# Interface chemistry of a nanobody designed against a GGDEF domain-containing protein

The target was a GGDEF domain-containing protein from Rossellomorea: MKEKVDRELVILANQDDLTGVLNRRAFTRSAEEFVRHNEKGMQHSFLLFDVDHFKQINDTYGHLAGDQVLQDMSTTIQGQLTDKDLFGRYGGDEFAILLVDKGIEASNRFTEQLISSLHSTKSTVPYQVSIGITTFETSTLEELYACCDEALYEAKKAGRNQFKRW

The starting nanobody, numbered sequentially rather than by an antibody scheme, was: QVQLQESGGGLVQPGGSLRLSCAASGSISSLDSMGWYRQAPGKQREPVAISPHRKPPEYAEPVKGRFTISRDNAQNKVYLQMNSLKPEDTAVYYCWLDRHYLASESWGQGTQVTVSS

Co-folded model of the target and the binder:
């Protein structure tokens, strides 16, 4: 009884209810801790992304369909991550990934594969994402978010369904 | 943790104006959402005017057209210009900062606004 309640409290504290990925609080806490104490001499990458035209998906197919899109996307992406990587939901359709030990070329390949896998998913509603990426050795979460937020904006201006690197 | 300090409250007659100011102890950027909430006696705190990240300002219906939020990120300040004040605007006004990207939220101590003849 007590162990089941404690497990539920940990899940509520750290996981997003819909997708099961880290919620905003848990993701930001883990990412800040990683950046503060990461291994020296290694490159890592930060990704910020959202679902293209998500409001239109909800308006056209209903909110249950929108929820299923977020769940399908999250499950597909989780299958491509290592246990060292961080994956979280900031809210709505906005998500972030911290890729451990992936520099510029490796993160480009990861991101190309991610976009390709979402195009071939068996979701009943087709969807696409736009992505902002930056690669770092030493940084802060604020700097990473700012760089990726700008790159994400540029990906949307460039026609969506793509990534832009900062 | 960013500290927030409000000023500019006071007693004013109906139809009058006040300008609230909020100073932040740390750097404020375009990534931050900032705004003003208010709490009247015996009521819950409610949003008044919000300047969200990458979006235009948003206002509660009772204050639209009368209140204007503005920011000075270089001075780490946010302002609330309150015109055409009504007795219903009487409340403690709180400055609010949300650093969405850090899951961090800060509140000021509040400044009293009283609208009475």
């Amino acid at each position: 009884m007590k162990e089941k309640v404690d497990r539920e409290l940990v899940i509520l504290a750290n996981q997003d209810d819909l997708t099961g990925v880290l919620n905003r609080r848990a993701f930001t806490r883990s990412a800040e801790e990683f950046v503060r104490h990461n291994e020296k001499g290694m490159q890592h990458s930060f990704l910020l992304f959202d679902v293209d035209h998500f409001k239109q998906i909800n308006d056209t197919y209903g909110h249950l369909a929108g929820d299923q899109v977020l769940q399908d996307m999250s499950t597909t992406i989780q299958g491509q991550l290592t246990d060292k990587d961080l994956f979280g939901r900031y809210g709505g359709d906005e998500f972030a990934i911290l890729l451990v030990d992936k520099g510029i070329e490796a993160s480009n390949r990861f991101t190309e594969q991610l976009i390709s896998s979402l195009h071939s998913t068996k979701s009943t509603v087709p969807y696409q994402v736009s992505i902002g990426i930056t690669t770092f050795e030493t940084s802060t979460l604020e700097e990473l978010y700012a760089c990726c937020d700008e790159a994400l904006y540029e990906a949307k201006k460039a026609g969506r369904n793509q990534f832009k690197r900062w | 943790q960013v500290q927030l300090q409000e000023s500019g409250g006071g007693l004013v007659q109906p139809g009058g104006s006040l300008r609230l100011s909020c100073a932040a102890s740390g750097s404020i950027s375009s990534l931050d959402s900032m705004g003003w909430y208010r709490q009247a006696p015996g009521k819950q705190r409610e949003p008044v005017a919000i300047s969200p990240h990458r979006k235009p300002p948003e206002y509660a219906e009772p204050v639209k057209g009368r209140f204007t939020i503005s920011r000075d990120n270089a001075q780490n300040k946010v302002y609330l210009q309150m015109n055409s004040l009504k007795p219903e605007d009487t409340a403690v006004y709180y400055c609010w900062l949300d650093r969405h990207y850090l899951a961090s939220e800060s509140w000021g101590q509040g400044t009293q606004v009283t609208v009475s003849s």

All structures and effects on binding described here came from computational prediction, not from laboratory measurement.

## CDR3 and CDR2 around the target's Tyr90 and Tyr145

The first design changed histidine 100 to tryptophan in CDR3 and, against the starting nanobody, was predicted to bind far more weakly. His100 had hydrogen-bonded to the target's Arg24 and Glu94 and rested against its Arg24 and Tyr90. The variant could not be placed reliably, so poor accommodation of the larger ring in this version of the loop was only a possibility.

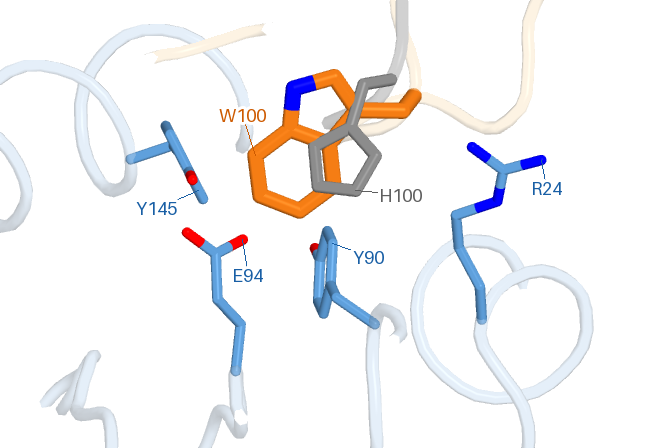
Histidine 100 to tryptophan, with the old side chain gray, the new one orange, and target Arg24, Tyr90, Glu94 and Tyr145 blue. These views use one predicted model apiece and draw its polar contacts as dashes; the text follows the consensus of the predictions, so the two can differ.

The variant changing histidine 53 to lysine in CDR2 was predicted to bind less tightly than the starting design. A hydrogen bond to the target's Asp149 became a salt bridge, joined by a hydrogen bond to its Tyr145, while binder Leu102 reached target Glu32. These apparently favorable contacts did not explain the loss.

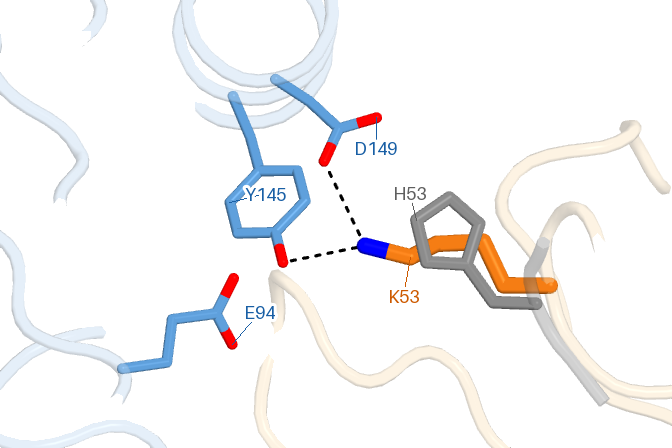
Histidine 53 to lysine, beside target Glu94, Tyr145 and Asp149.

When tyrosine 101 to phenylalanine and leucine 102 to phenylalanine were applied together, predicted binding went down. The backbone hydrogen bond of binder residue 101 moved from target Tyr90 to Thr28, and its ring lay against Leu48, Tyr90 and Tyr145. Binder Phe102 spread beyond target Leu141 to Thr28, Glu142 and Tyr145. The loop appeared to have shifted, but neither edit could be blamed alone.

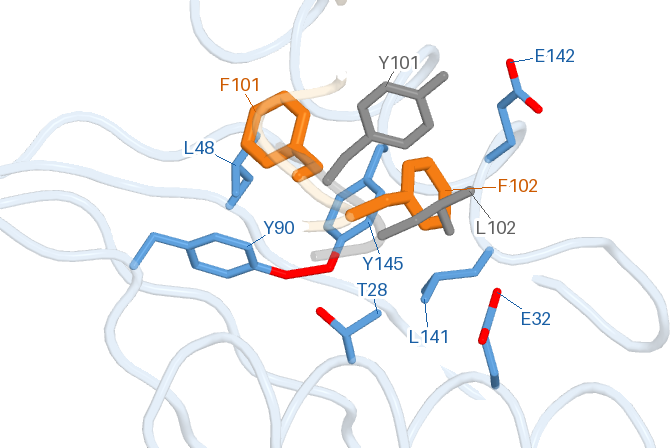
Tyrosine 101 and leucine 102 each to phenylalanine, near target Thr28, Leu48, Tyr90, Leu141 and Tyr145.

Once histidine 100 to arginine and leucine 102 to methionine were introduced, the nanobody became a weaker predicted binder. Arg100 formed a salt bridge with target Glu94 but brought its positive charge close to target Arg24. Met102 left the target's Leu141 and only grazed its Thr28 and Glu32. Either repulsion or lost hydrophobic packing could have contributed.

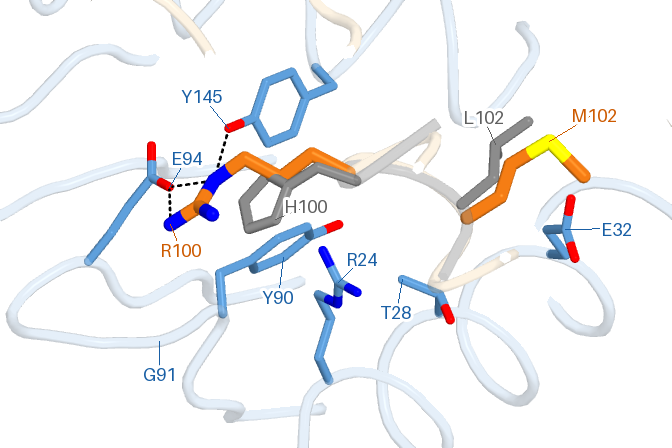
Histidine 100 to arginine and leucine 102 to methionine, near target Arg24, Thr28, Glu32 and Glu94.

The effect of tyrosine 101 to alanine was to strengthen the predicted interaction, and this became the best design so far. Ala101 kept the backbone hydrogen bond to target Tyr90 and the contact with Tyr145, but no longer lay against Glu142. That glutamate formed a salt bridge with binder Arg99, suggesting that removing the ring had made room for the pairing. The gain came although binder Asp32 now sat near the like-charged Glu142 and binder His53 lost its hydrogen bond to target Asp149.

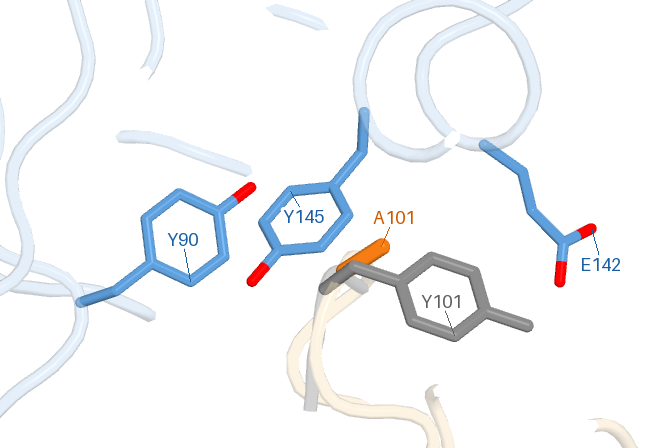
Tyrosine 101 to alanine, beside target Tyr90, Glu142 and Tyr145.

## CDR1 and CDR2 at the target's Asp149

With Ala101 carried forward, the next design changed leucine 31 to threonine in CDR1 and was modelled as weaker than the best design so far. Thr31 still met the target's Ala146 and Asp149 and added Tyr145, from which binder His53 withdrew. A shorter, more polar side chain may have covered this helical surface less well.

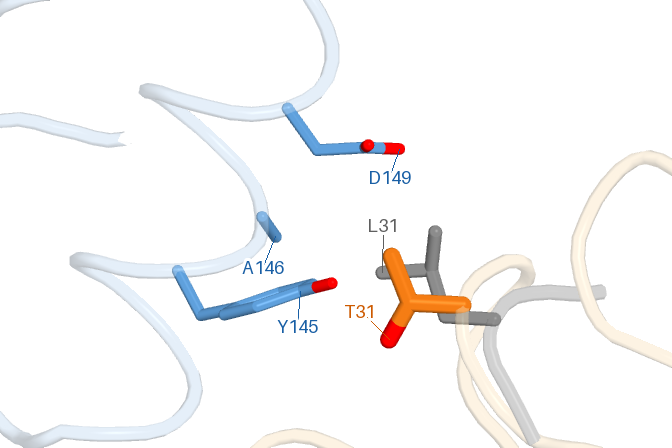
Leucine 31 to threonine, against target Tyr145, Ala146 and Asp149.

The variant changing arginine 54 to isoleucine was expected to bind far less tightly than the best design so far. Arg54 had lain against target Asp149 and formed a salt bridge with it. Isoleucine offered no charge to that carboxylate, which plausibly explained why no dependable binding arrangement emerged.

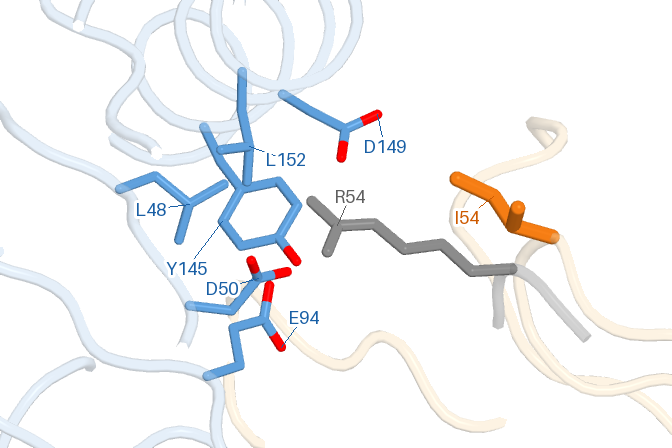
Arginine 54 to isoleucine, with the variant laid onto the earlier design's pose, near target Glu94, Tyr145, Asp149 and Leu152.

## CDR3 between the target's Arg24 and Glu142

When leucine 102 to phenylalanine was applied as a single edit, computed binding fell. Like leucine, Phe102 made a backbone hydrogen bond to target Thr28 and touched Glu32, Leu141 and Glu142. However, binder His100 lost its backbone hydrogen bond with target Arg24, so fitting the ring may have disturbed the neighboring backbone.

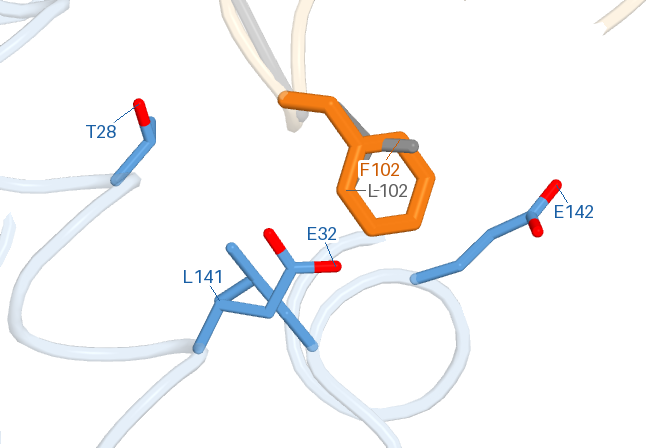
Leucine 102 to phenylalanine, among target Thr28, Glu32, Leu141 and Glu142.

Once alanine 103 to proline was introduced, the nanobody became a much weaker predicted binder, with no reliable placement. Ala103 had sat against the target's Arg24 and Thr28. Proline, with its restricted backbone and no amide hydrogen, may have prevented the loop from taking the required shape.

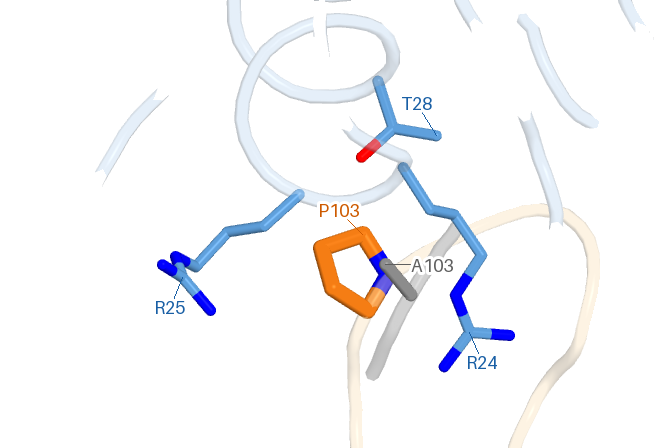
Alanine 103 to proline, beside target Arg24, Arg25 and Thr28.

Changing arginine 99 to tyrosine greatly weakened the modelled interaction. The salt bridge to target Glu142 disappeared, and Tyr99 merely brushed target Arg24. A neutral ring seemed unable to replace the charge pairing.

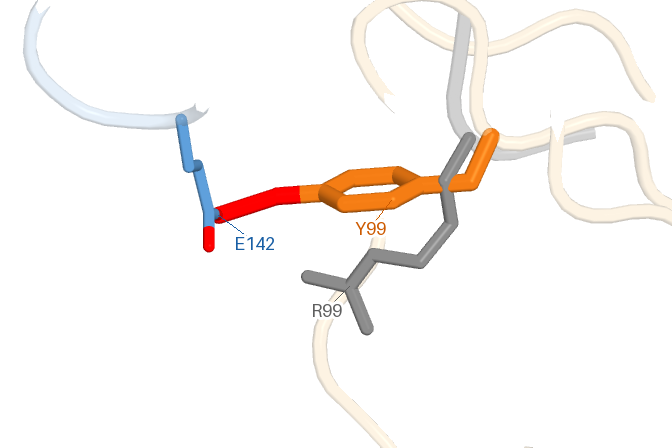
Arginine 99 to tyrosine, with target Glu142.

The next design combined arginine 99 to asparagine with alanine 101 to tyrosine and, against the best design so far, was predicted to bind far more weakly. No trustworthy complex was obtained. The edits removed the charge that had paired with target Glu142 and restored bulk nearby, but their contributions could not be separated.

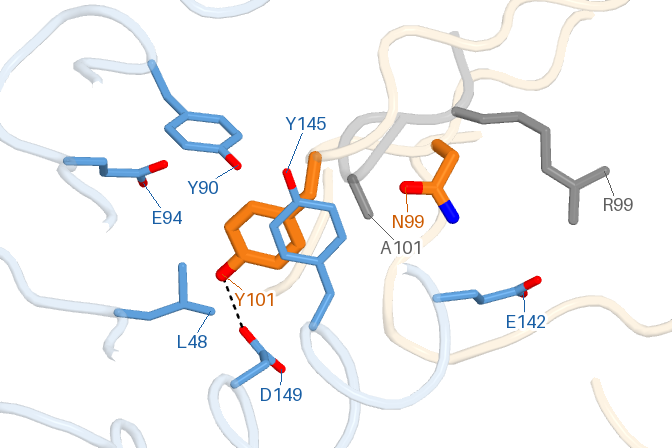
Arginine 99 to asparagine and alanine 101 to tyrosine, near target Tyr90, Glu142 and Tyr145.

The variant changing histidine 100 to asparagine was predicted to bind about as tightly as the best design so far, and was not retained. Asn100 kept a hydrogen bond to target Arg24 but gave up histidine's contacts with Tyr90, Glu94 and Tyr145. New packing of binder Arg54 against target Tyr153, and binder Ala101 against target Glu142, may have compensated, as may relief of the repulsion involving binder Asp32.

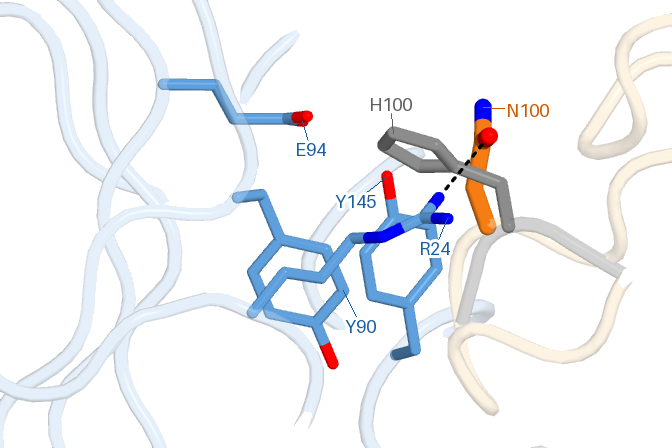
Histidine 100 to asparagine, among target Arg24, Tyr90, Glu94 and Tyr145.

When histidine 100 to tryptophan and leucine 102 to isoleucine were applied together, predicted binding went up, and both joined Ala101 in the best design so far. Trp100 preserved histidine's backbone bond with target Arg24, its hydrogen bonds to Glu94 and Tyr145 and its aromatic packing, and also leaned on Arg24. Ile102 retained leucine's contacts, and binder His53 gained a hydrogen bond to target Glu94. Neither edit could take sole credit, but the contrast with the first design suggested that tryptophan's fit depended on its neighbors.

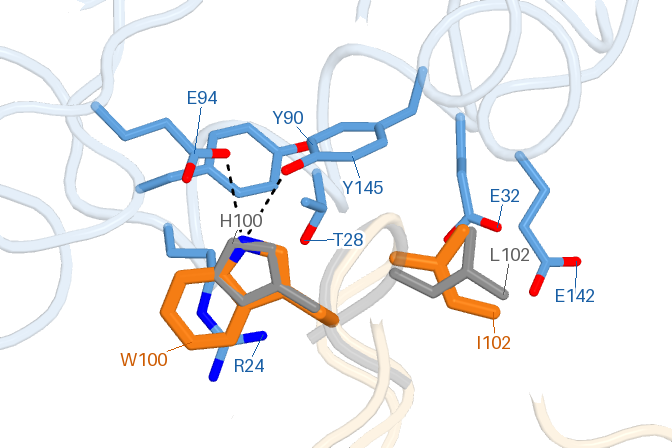
Histidine 100 to tryptophan and leucine 102 to isoleucine, among target Arg24, Thr28, Tyr90, Glu94 and Tyr145.

Once alanine 101 to tyrosine was introduced into this design, it became a far weaker predicted binder. Tyr101 touched the same target residues as alanine, yet binder Arg99 and Ile102 both lost hold of target Glu142, and binder His53 lost its bond to target Glu94. This supported the inference that bulk at position 101 displaced neighboring contacts.

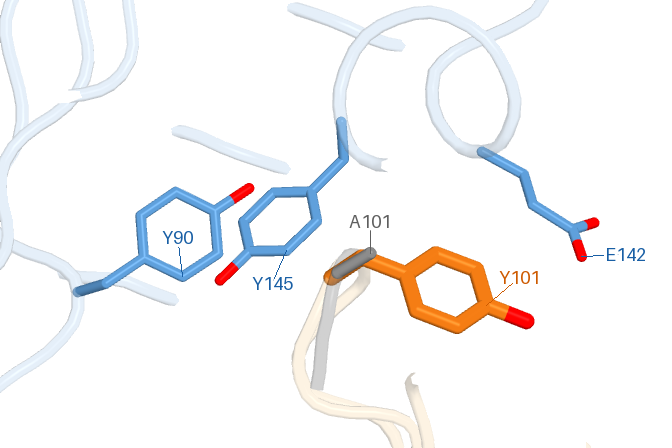
Alanine 101 to tyrosine, beside target Tyr90, Glu142 and Tyr145.

The consequence of aspartate 98 to asparagine was a greatly weakened predicted interaction. Asp98 had formed a salt bridge with target Arg24, which Asn98 scarcely reached, and binder His53 and Trp100 lost their hydrogen bonds to target Glu94. Because the side chain hardly changed in size, the missing charge was the likely cause.

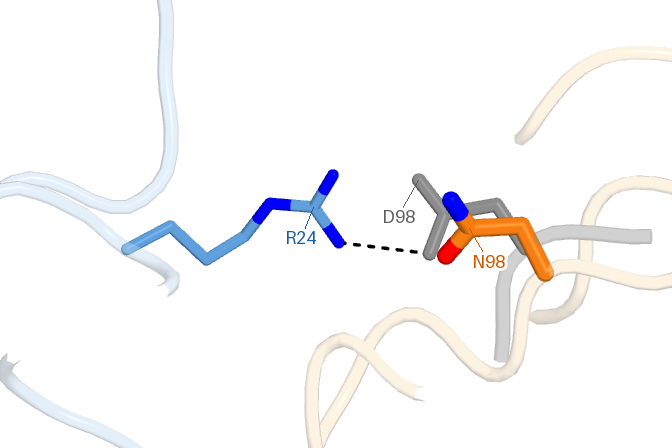
Aspartate 98 to asparagine, with target Arg24.

## CDR1 and CDR3 beside the target's Glu142

A design changing the binder's aspartate 32 to tyrosine was predicted to bind more tightly than the best design so far, and replaced it. Asp32 had made no persistent contact in the preceding best, and Tyr32 only skimmed target Glu142. Binder Leu31 regained target Ala146, and binder His53 moved from target Glu94 to Tyr145, although the hydrogen bonds from Trp100 to target Tyr145 and from Ile102 to target Thr28 were lost. The benefit may have been indirect, perhaps from removing a negative charge near an acidic surface.

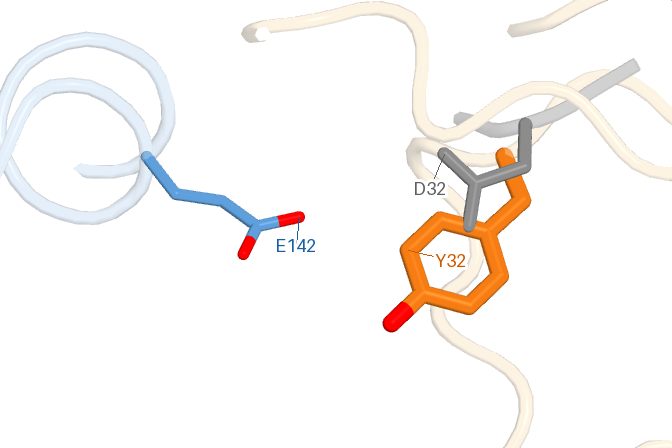
Aspartate 32 to tyrosine, with target Glu142.

The variant combining alanine 101 to lysine with isoleucine 102 to histidine was expected to bind far less tightly than the best design so far, and could not be positioned with confidence. Ala101 had fitted against the target's Glu142 and Tyr145, and Ile102 against its Glu32, Leu141 and Glu142. Crowding by lysine or the greater polarity of histidine could each have contributed.

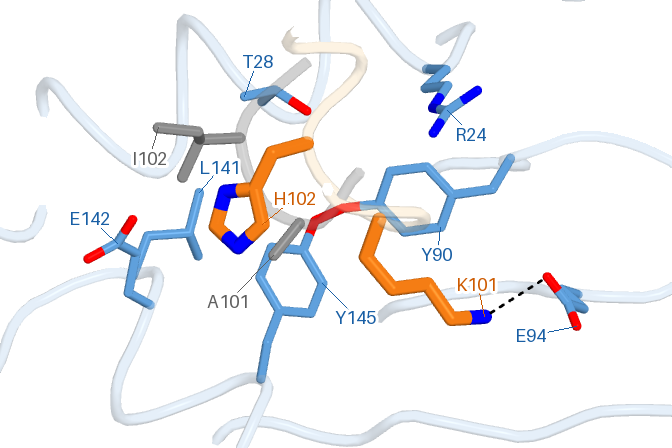
Alanine 101 to lysine and isoleucine 102 to histidine, near target Tyr90, Leu141, Glu142 and Tyr145.

## The interface as a whole

The best design overall carried aspartate 32 to tyrosine, histidine 100 to tryptophan, tyrosine 101 to alanine and leucine 102 to isoleucine. It had a confidently modelled interface and was predicted to bind far better than the starting nanobody.

Its sequence was: QVQLQESGGGLVQPGGSLRLSCAASGSISSLYSMGWYRQAPGKQREPVAISPHRKPPEYAEPVKGRFTISRDNAQNKVYLQMNSLKPEDTAVYYCWLDRWAIASESWGQGTQVTVSS

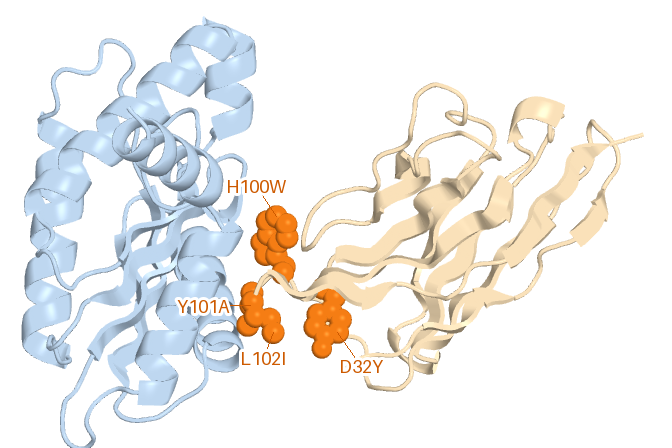
The final complex, with the target pale blue, the binder pale orange, and side chains differing from the start as orange spheres.

The predictions favored a binder that matched the target's charges: Asp98 opposite target Arg24, Arg99 opposite target Glu142, and Arg54 opposite target Asp149. Every design that neutralized one of these binder residues fared far worse.

Within CDR3, they favored a small residue at 101, with its backbone bonded to target Tyr90, a branched aliphatic residue at 102 against target Leu141, and alanine at 103. Tryptophan at 100 suited the target's Arg24, Tyr90, Glu94 and Tyr145 when accompanied by Ala101 and Ile102, while histidine and asparagine performed alike beside Ala101 and Leu102. In the other loops, the preferred residues were Leu31 and His53 along the helix bearing target Tyr145, and tyrosine over aspartate at 32.

The predictions argued against bulk at binder position 101, phenylalanine at 102, proline at 103, threonine at 31 and lysine at 53. They also cautioned against judging an edit by its own contacts, since a side chain could keep all of them while its neighbors lost theirs.